# Editing a minibinder against a Uma2 family endonuclease

The target is a Uma2 family endonuclease from Rubrobacteraceae, possibly just one domain of the protein. The site is an exposed strand near its N-terminus, together with the neighbouring loops.

Target sequence: METVKSPAEQKVILHNASWETYERLMDERGDRRVPRFTYDRGELEIMSPSTERESIACFLELLVALVAGETDVNAYGVGSTTFKREDLERGFEPDACFYVQNEERIRGKPRIELGIDPPPDLVIEVDITSPSLSKFSVCARIGVPEIWRHDGERASVFVLREGGYAEVAMSEVLPSLSGPVLSRFVEESRSLGSAAWIREVRGWARSNAGASG

Starting binder, 94 residues: MEINIAGVTITVTKNEKGDKVISAVYTDEDGDKTEMPPFVVPKNMDFTRQWFIKLANGKYLEIELELKDGKYSVKAYEEDELIEEKEEDENEEQ

Modelled complex:
């Protein structure tokens, strides 16, 4: 029997990195989806996600799409798109994100540019290990209204208030969803086959259309 | 250069461009080795490198290597509790 020991994810923080360095490293990455960057006033985090992180984010994306679809809500996902503001010396790439109330403004755009376009209405973050650089701080300065954070076991919903994020019981972006419901469906994704999982989510969404969850 | 902490051997070398190449190998109590992929840091950059290793007991060992102002600082944590730390000058030869 062999004990499996492996990194959960890989992170490097470059200190005192210029905005030019941040942009150069993004250009060198090109069209690849990894590594992912978070930049906050000279601190540049470079992260390569684990399979577990990617899987949780993937199922949360599917959950958003299925619930929105069953409740006649338009949700436009743009994945790990780079959101950056040079004037704020901040940038990030979410694990997943959506435009919901701003969906129509973004639908079909080939590029999103903060300063012209709004930030995503919902950011999904998966933090299985302790983060070195807080994406919550970056998102707050950029003005992301809602974050879902999954820590590998449980999900919580956060809404931007004056001065930062506050945990809330129910999503404001998708009002039928709560931390416990998000946690349930992620947990079920680990045991159900995908066809069964999709059926469960859709069934739940139909039963809860117009009702608080 | 080589730093040993909490069963992890950290190796810092340089490539042809002068960038730092950072790698690590974890050796458990049975002598079994787990190699972590190397990472390249641009020359003349201060940095912090973190490794998270899932141990056989299900807990995490975190190794944090920081280079700042010519000095390496290495810390090892188990479940957010500091269990070991070391410092090395960047250009010190053994």
């Amino acid at each position: 029997m062999e004990t499996v020991k492996s990194p959960a994810e890989q992170k490097v923080i470059l200190h005192n990195a210029s905005w030019e360095t941040y942009e150069r490293l993004m250009d060198e990455r090109g069209d690849r989806r990894v590594p992912r960057f978070t930049y906050d006033r000279g601190e540049l985090e470079i992260m390569s996600p684990s399979t577990e992180r990617e899987s949780i984010a993937c199922f949360l994306e599917l959950l958003v799409a299925l619930v929105a679809g069953e409740t006649d809500v338009n949700a436009y996902g743009v994945g790990s798109t780079t959101f950056k503001r040079e004037d704020l010396e901040r940038g990030f790439e979410p694990d997943a994100c959506f435009y919901v109330q701003n969906e129509e403004r973004i639908r079909g755009k080939p590029r999103i540019e903060l300063g012209i376009d709004p930030p995503p209405d919902l950011v999904i973050e998966v933090d299985i290990t302790s983060p070195s650089l807080s994406k919550f701080s970056v998102c707050a300065r950029i003005g992301v209204p809602e974050i879902w954070r999954h820590d590998g076991e449980r999900a919580s919903v956060f809404v931007l208030r004056e001065g930062g994020y506050a945990e809330v019981a129910m999503s404001e972006v998708l009002p039928s969803l709560s931390g416990p419901v998000l946690s349930r469906f992620v947990e079920e994704s680990r045991s159900l086959g995908s066809a069964a999982w999709i059926r469960e989510v859709r069934g739940w969404a139909r039963s809860n259309a117009g009702a608080s969850g | 250069m080589e730093i040993n902490i909490a069963g992890v051997t950290i190796t810092v070398t340089k490539n042809e461009k002068g960038d730092k190449v950072i790698s690590a190998v974890y050796t458990d109590e049975d002598g079994d080795k787990t190699e972590m992929p190397p990472f390249v840091v641009p020359k003349n950059m201060d940095f912090t490198r973190q490794w998270f290793i899932k141990l056989a007991n299900g807990k995490y060992l975190e190794i944090e290597l920081e280079l700042k102002d010519g000095k390496y600082s290495v810390k090892a944590y188990e479940e957010d509790e500091l269990i070991e730390e070391k410092e090395e000058d960047e250009n010190e030869e053994q």

Every structure and every verdict on binding here is computed rather than measured.

In the starting model, the binder's strand 6 pairs edge to edge with the target's strand around K11 to H15. Binder strand 5 lies against target V12, while strands 3 and 4 meet target K5. Each round edits the best design so far and is compared with it. Edited positions always belong to the binder.

## Round 1: D46→N + I53→E + E66→D

D46, in a loop, rests against target H15 and shares a backbone hydrogen bond with it. I53 on strand 6 grazes target S6, and E66 on strand 7 has no lasting partner.

The variant underperforms badly in silico and is dropped. It has no reliable docked model. A charge at hydrophobic position 53 could unsettle the pairing strand, but the edits cannot be separated.

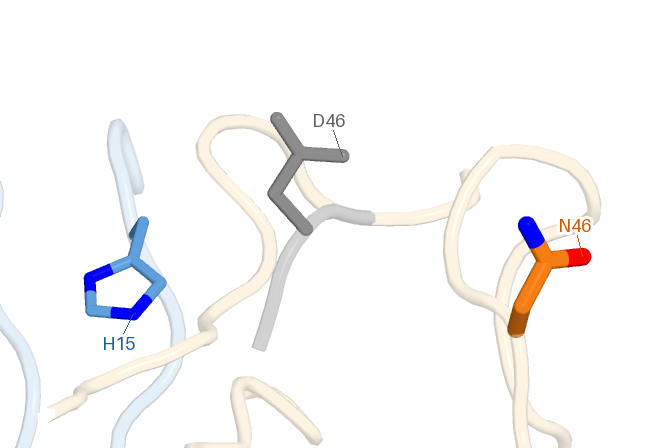
D46→N beside target H15, overlaid on the earlier pose, with the old side chain gray, the new one orange and the target blue. Here and below, any dashes link polar atoms that lie close in one sampled model; the description keeps to bonds found in a majority of the models.

## Round 2: D28→E + V41→Y + F52→H

D28 on strand 3 forms a salt bridge with target K5, and V41 on strand 5 brushes target L14. F52 on strand 6 bonds to the backbone of target A8 and lies against K11 and T129.

The combination is predicted to be harmful and is discarded. E28 keeps the salt bridge, Y41 reaches target V12, and binder K33 picks up target E2 and T3. H52 adds a backbone bond to target E9 but leaves K11, whose backbone also loses its bond to binder R49. Loosening around that lysine may outweigh the gains.

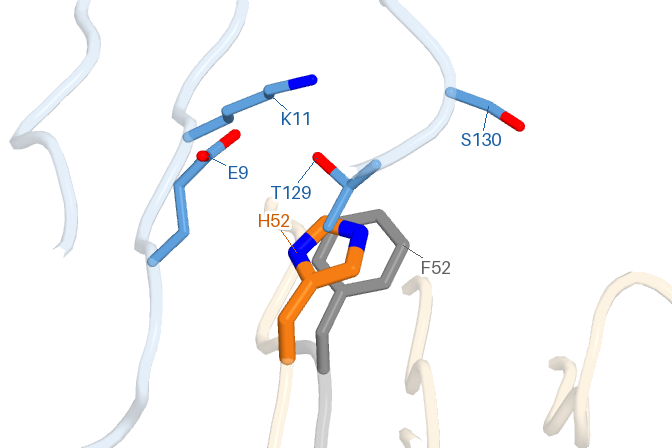
F52→H with target E9, K11, T129 and S130.

## Round 3: F39→M + P42→L + K54→Y

F39 on strand 5 covers target V12. Loop residue P42 has no steady contact, and K54 on strand 6 skims target V4 to S6.

These edits are predicted to be very harmful, so the starting design stays. No convincing complex emerges, leaving no contacts to show which edit is responsible.

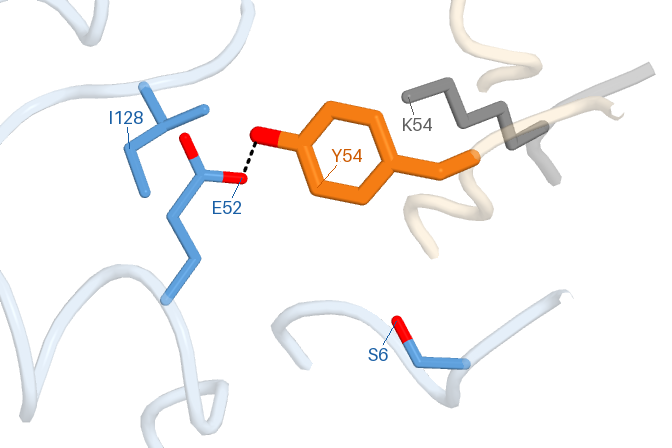
K54→Y with target S6, E52 and I128.

## Round 4: T48→Y

T48 on strand 6 pairs with the backbone of target I13 and hydrogen bonds to H15.

Tyrosine underperforms by a wide margin in silico and is not kept. The binder no longer docks convincingly. A large ring probably cannot fit where compact threonine sits between the paired strands' side chains.

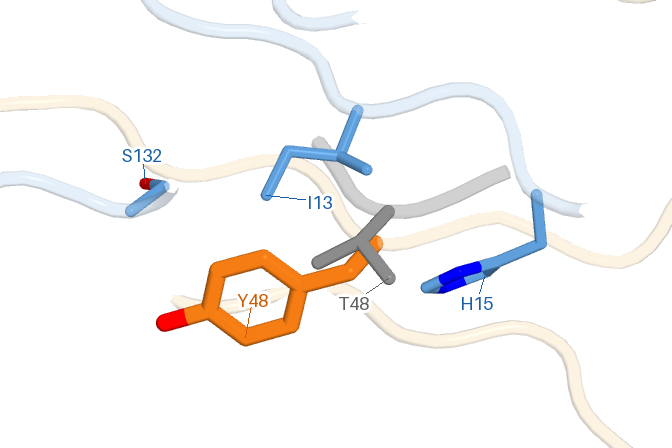
T48→Y with target I13, H15 and S132.

## Round 5: I53→S

I53 makes only glancing contact with target S6.

This edit alone is predicted to be severely harmful and is rejected. The docking becomes unreliable, which so faint a contact cannot explain. Isoleucine may instead support the binder's own sheet, an idea that also fits the glutamate of round 1.

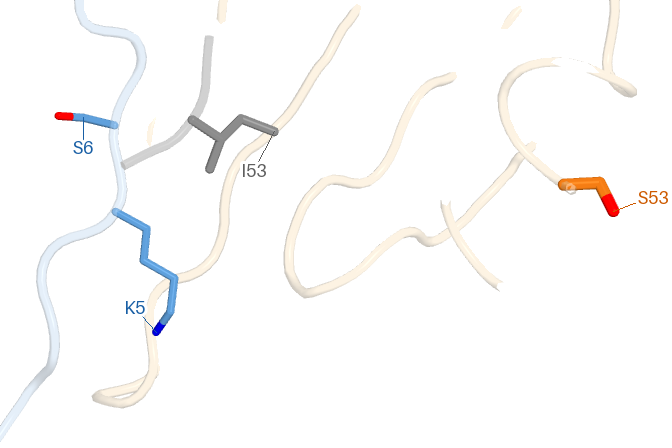
I53→S, overlaid on the earlier pose, near target K5 and S6.

## Round 6: D80→L

D80 sits in a loop, just within reach of target S130.

The swap is predicted to be harmless but brings no gain, so aspartate stays. Leucine grazes the same serine, suggesting that this position is too peripheral for its charge to matter.

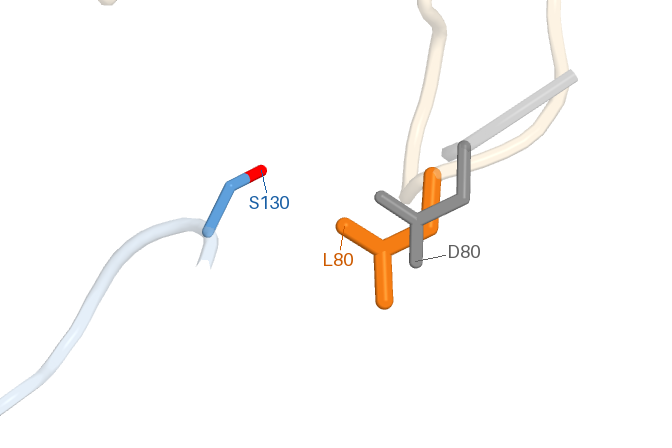
D80→L near target S130.

## Round 7: Y26→R + A56→Q + D80→N

Y26 on strand 3 leans on target K5. In the loops, A56 brushes target T3 and K5, and D80 brushes S130.

In silico the variant underperforms, and it is set aside. None of the new residues holds a steady contact. Arginine is a plausible culprit, since it replaces a ring suited to the lysine's aliphatic stem with a like charge.

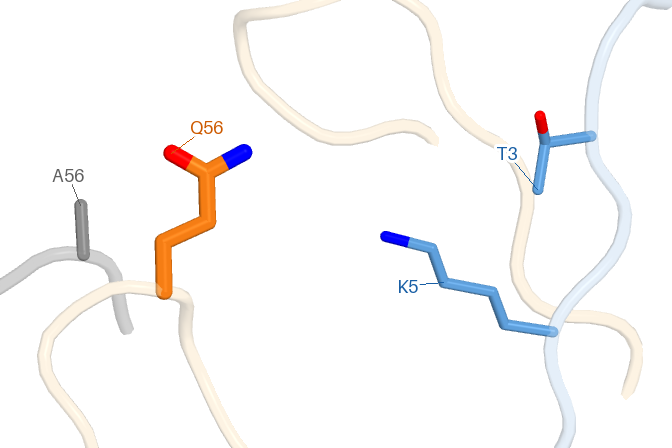
A56→Q near target T3 and K5.

## Round 8: T48→I + F52→W + E66→F

T48 and F52 both bond to the target's backbone, with T48 also engaging H15 and F52 touching K11 and T129. E66 has no regular partner.

Together the edits are predicted to be highly harmful, and none is retained. The modelled placement cannot be trusted. Losing a hydroxyl and enlarging a ring on the same strand may disturb the pairing, though F66 could also contribute.

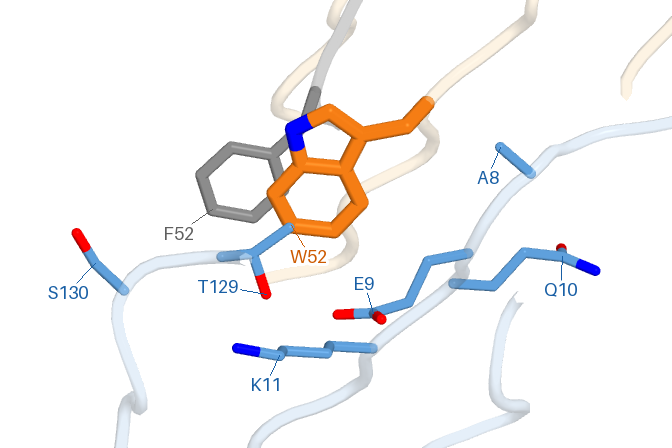
F52→W with target A8 to K11, T129 and S130.

## Round 9: R49→H

R49 on strand 6 hydrogen bonds to target Q10 and the backbone of K11, and lies across V12.

Histidine strongly outperforms arginine in silico, giving a new best design so far. It keeps the contacts with target Q10 and V12 but gives up the bond to K11. Nearby, binder W51 now rests on target Q10 and hydrogen bonds to it, and F52 pairs with the backbone of target E9. A shorter, largely neutral side chain seems to let the strands settle together.

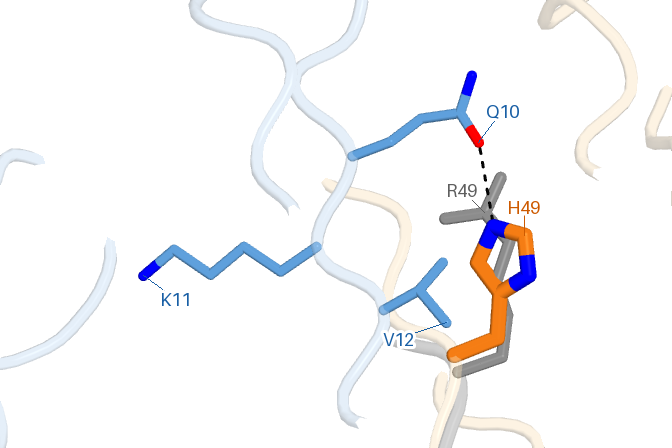
R49→H with target Q10, K11 and V12.

## Round 10: H49→M + K86→V + D89→E

H49 bonds to target Q10 and covers V12. K86 and D89, on strand 9, have no stable contact with the target.

The set is predicted to be harmless, with no advantage, and H49 remains. Methionine covers target V12 without the Q10 bond, while binder E35 and P37 gain contacts with target K5 and P7. That bond may therefore matter less than having something smaller and less charged than arginine here.

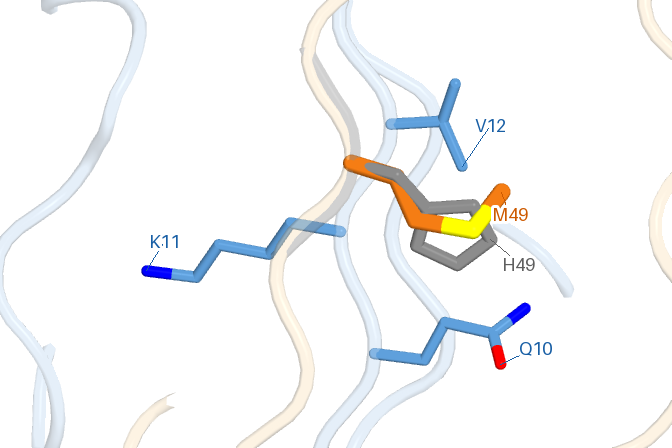
H49→M with target Q10, K11 and V12.

## Round 11: D30→K + F39→H + I53→L

Loop residue D30 has no steady partner. F39 now spans target V12 and I46, and I53 grazes target A8.

This variant underperforms in silico and goes no further. Yet it gains contacts: H39 adds target Q10 and a hydrogen bond to S48, L53 settles on target A8, and binder Y26, D28 and K30 approach the target's N-terminus. The contacts do not explain the decline, although polar histidine may suit the hydrophobic V12 and I46 patch poorly.

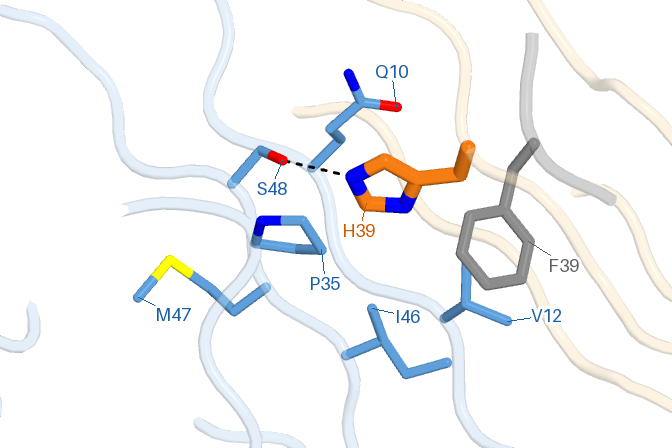
F39→H with target Q10, V12, I46 and S48.

## Round 12: D30→F

D30 lies in its loop without a lasting target contact.

The prediction is essentially unchanged, and the edit is not adopted. Phenylalanine finds no partner either, so its ring apparently has nothing to bury itself against.

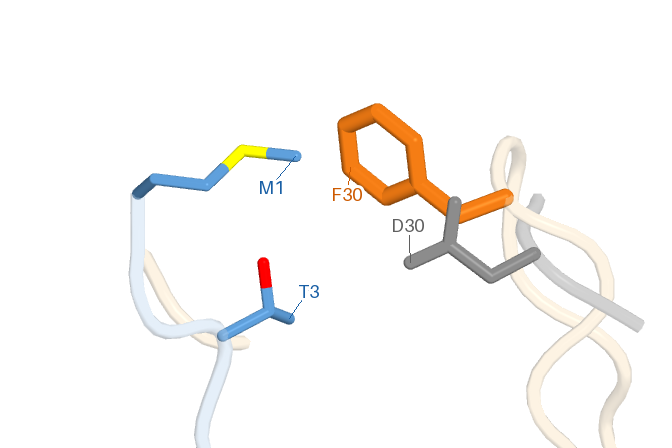
D30→F near target M1 and T3.

## Round 13: F52→L

F52 pairs with the backbone of target E9 and nestles among E9, K11 and T129.

Leucine is predicted to be harmful, so phenylalanine stays. The backbone bond and the T129 contact survive, but the packing against target E9 and K11 disappears. A broad, nonpolar ring probably covers their aliphatic stems better, and histidine likewise lost K11 in round 2.

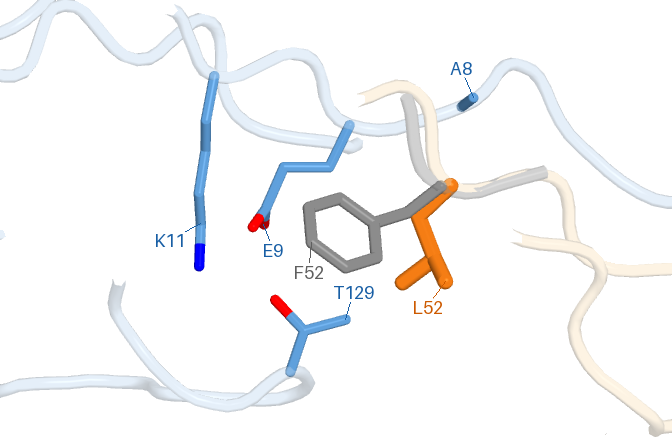
F52→L with target A8, E9, K11 and T129.

## Round 14: D30→S + F47→A + T48→I

D30 has no regular contact, and F47 on strand 6 skims target I13 to H15. T48 pairs with and touches target I13 while hydrogen bonding to H15.

The trio underperforms in silico and is left behind. S30 and A47 change no contacts. I48 keeps the strand pairing but merely rests against target H15, lacking a hydroxyl to bond with it. That may be the cost, though removing the ring at 47 could also weaken the binder's fold.

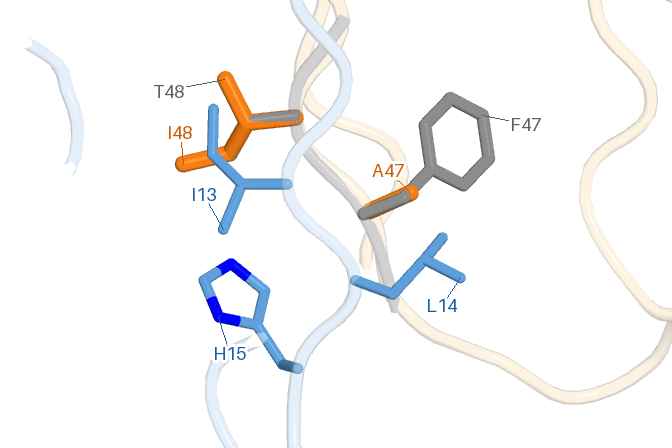
T48→I and F47→A with target I13, L14 and H15.

## Round 15: V41→I + P42→K + F47→Y

V41 grazes target V12 and L14, P42 now sits on L14, and F47 brushes target I13 to H15.

Prediction marks the combination as harmful, and it is not carried forward. I41 and Y47 touch much what their predecessors did. K42 leaves target L14 and comes close to R24, while binder M45 loses target A17. Trading a hydrophobic contact for charge repulsion is the likeliest cause.

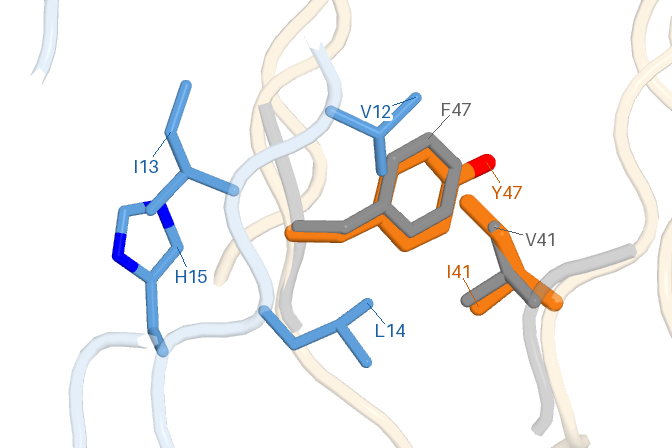
F47→Y and V41→I with target V12 to H15.

## Round 16: Y60→F

Y60 on strand 7 lies against target I128.

Removing the hydroxyl is predicted to be harmless without helping, so tyrosine is retained. F60 touches target I128 and T129, and binder D32 reaches target K5. The ring appears sufficient for this contact.

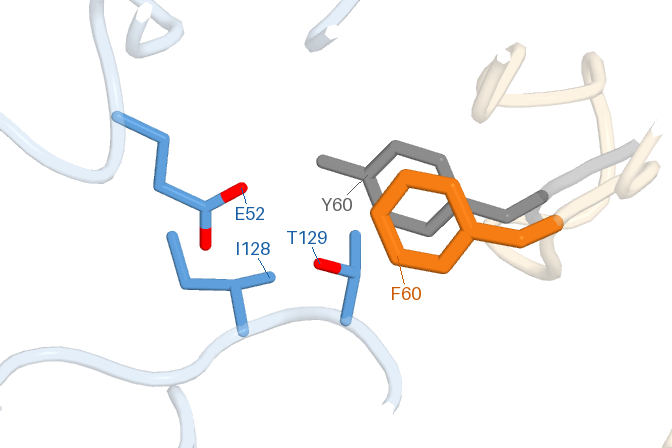
Y60→F with target E52, I128 and T129.

## Round 17: M36→W + F39→M + D46→E

M36 on strand 4 just reaches target Q10, and F39 covers target V12 and I46. D46 rests on target H15 and pairs with its backbone.

The variant outperforms the best design so far in silico and replaces it. W36 lies against target A8 and Q10 and hydrogen bonds to the E9 backbone. M39 keeps the hydrophobic patch and adds target Q10, while E46 preserves the H15 contacts. Tryptophan's broad ring and donor nitrogen offer an appealing explanation, but no edit is isolated. M39 also appeared in round 3, so its effect depends on context or the other edits caused that decline.

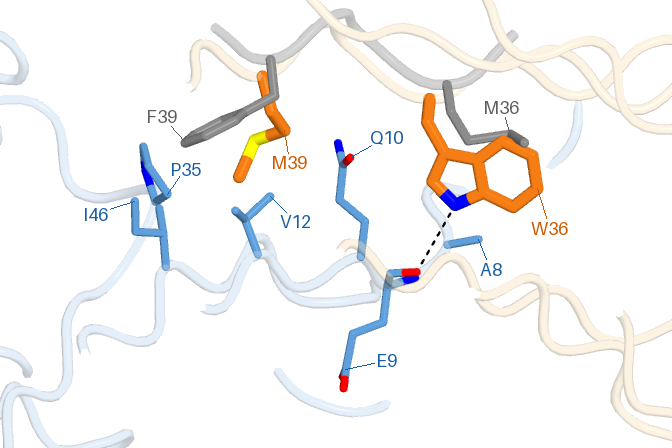
F39→M and M36→W with target A8 to Q10, V12 and I46.

## The resulting design

The overall best comes from round 17 and carries M36→W + F39→M + D46→E + R49→H. It far outperforms the starting design in silico, and its interface is modelled with confidence.

Final binder: MEINIAGVTITVTKNEKGDKVISAVYTDEDGDKTEWPPMVVPKNMEFTHQWFIKLANGKYLEIELELKDGKYSVKAYEEDELIEEKEEDENEEQ

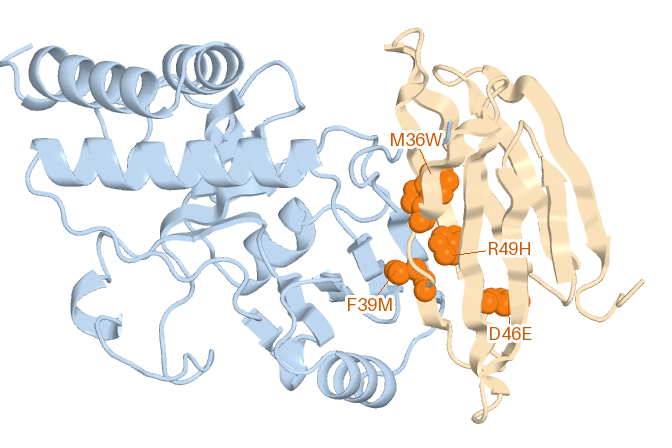
The final complex, with the target pale blue, the binder pale orange and the side chains that differ from the start as orange spheres.

## What this target wants

The predictions favor a binder that extends the target's sheet, with binder positions 46, 48, 50 and 52 pairing with the backbone of target H15, I13, K11 and E9. Along this edge they favor threonine at 48 to bond with target H15 and phenylalanine at 52 to cover target E9, K11 and T129. Histidine, or apparently methionine, does better than arginine at 49, over target V12. Binder Q50 and W51 add hydrogen bonds to target S132 and Q10.

Around that strand, the favored model has tryptophan at 36 against target A8 to Q10, a nonpolar residue at 39 over target V12 and I46, and binder V41, P42, M45 and F47 around target L14. Salt bridges join binder K17 to target E28 and binder K54 to target E52, though neither is tested alone.

The predictions argue against a bulky ring at 48, a smaller side chain at 52 and a polar one at 53, despite its slight target contact. Less certainly, they disfavor positive charge at 42 or 26, near target R24 and K5. Hydrophobic replacements at the outlying loop positions 30 and 80 bring no predicted gain.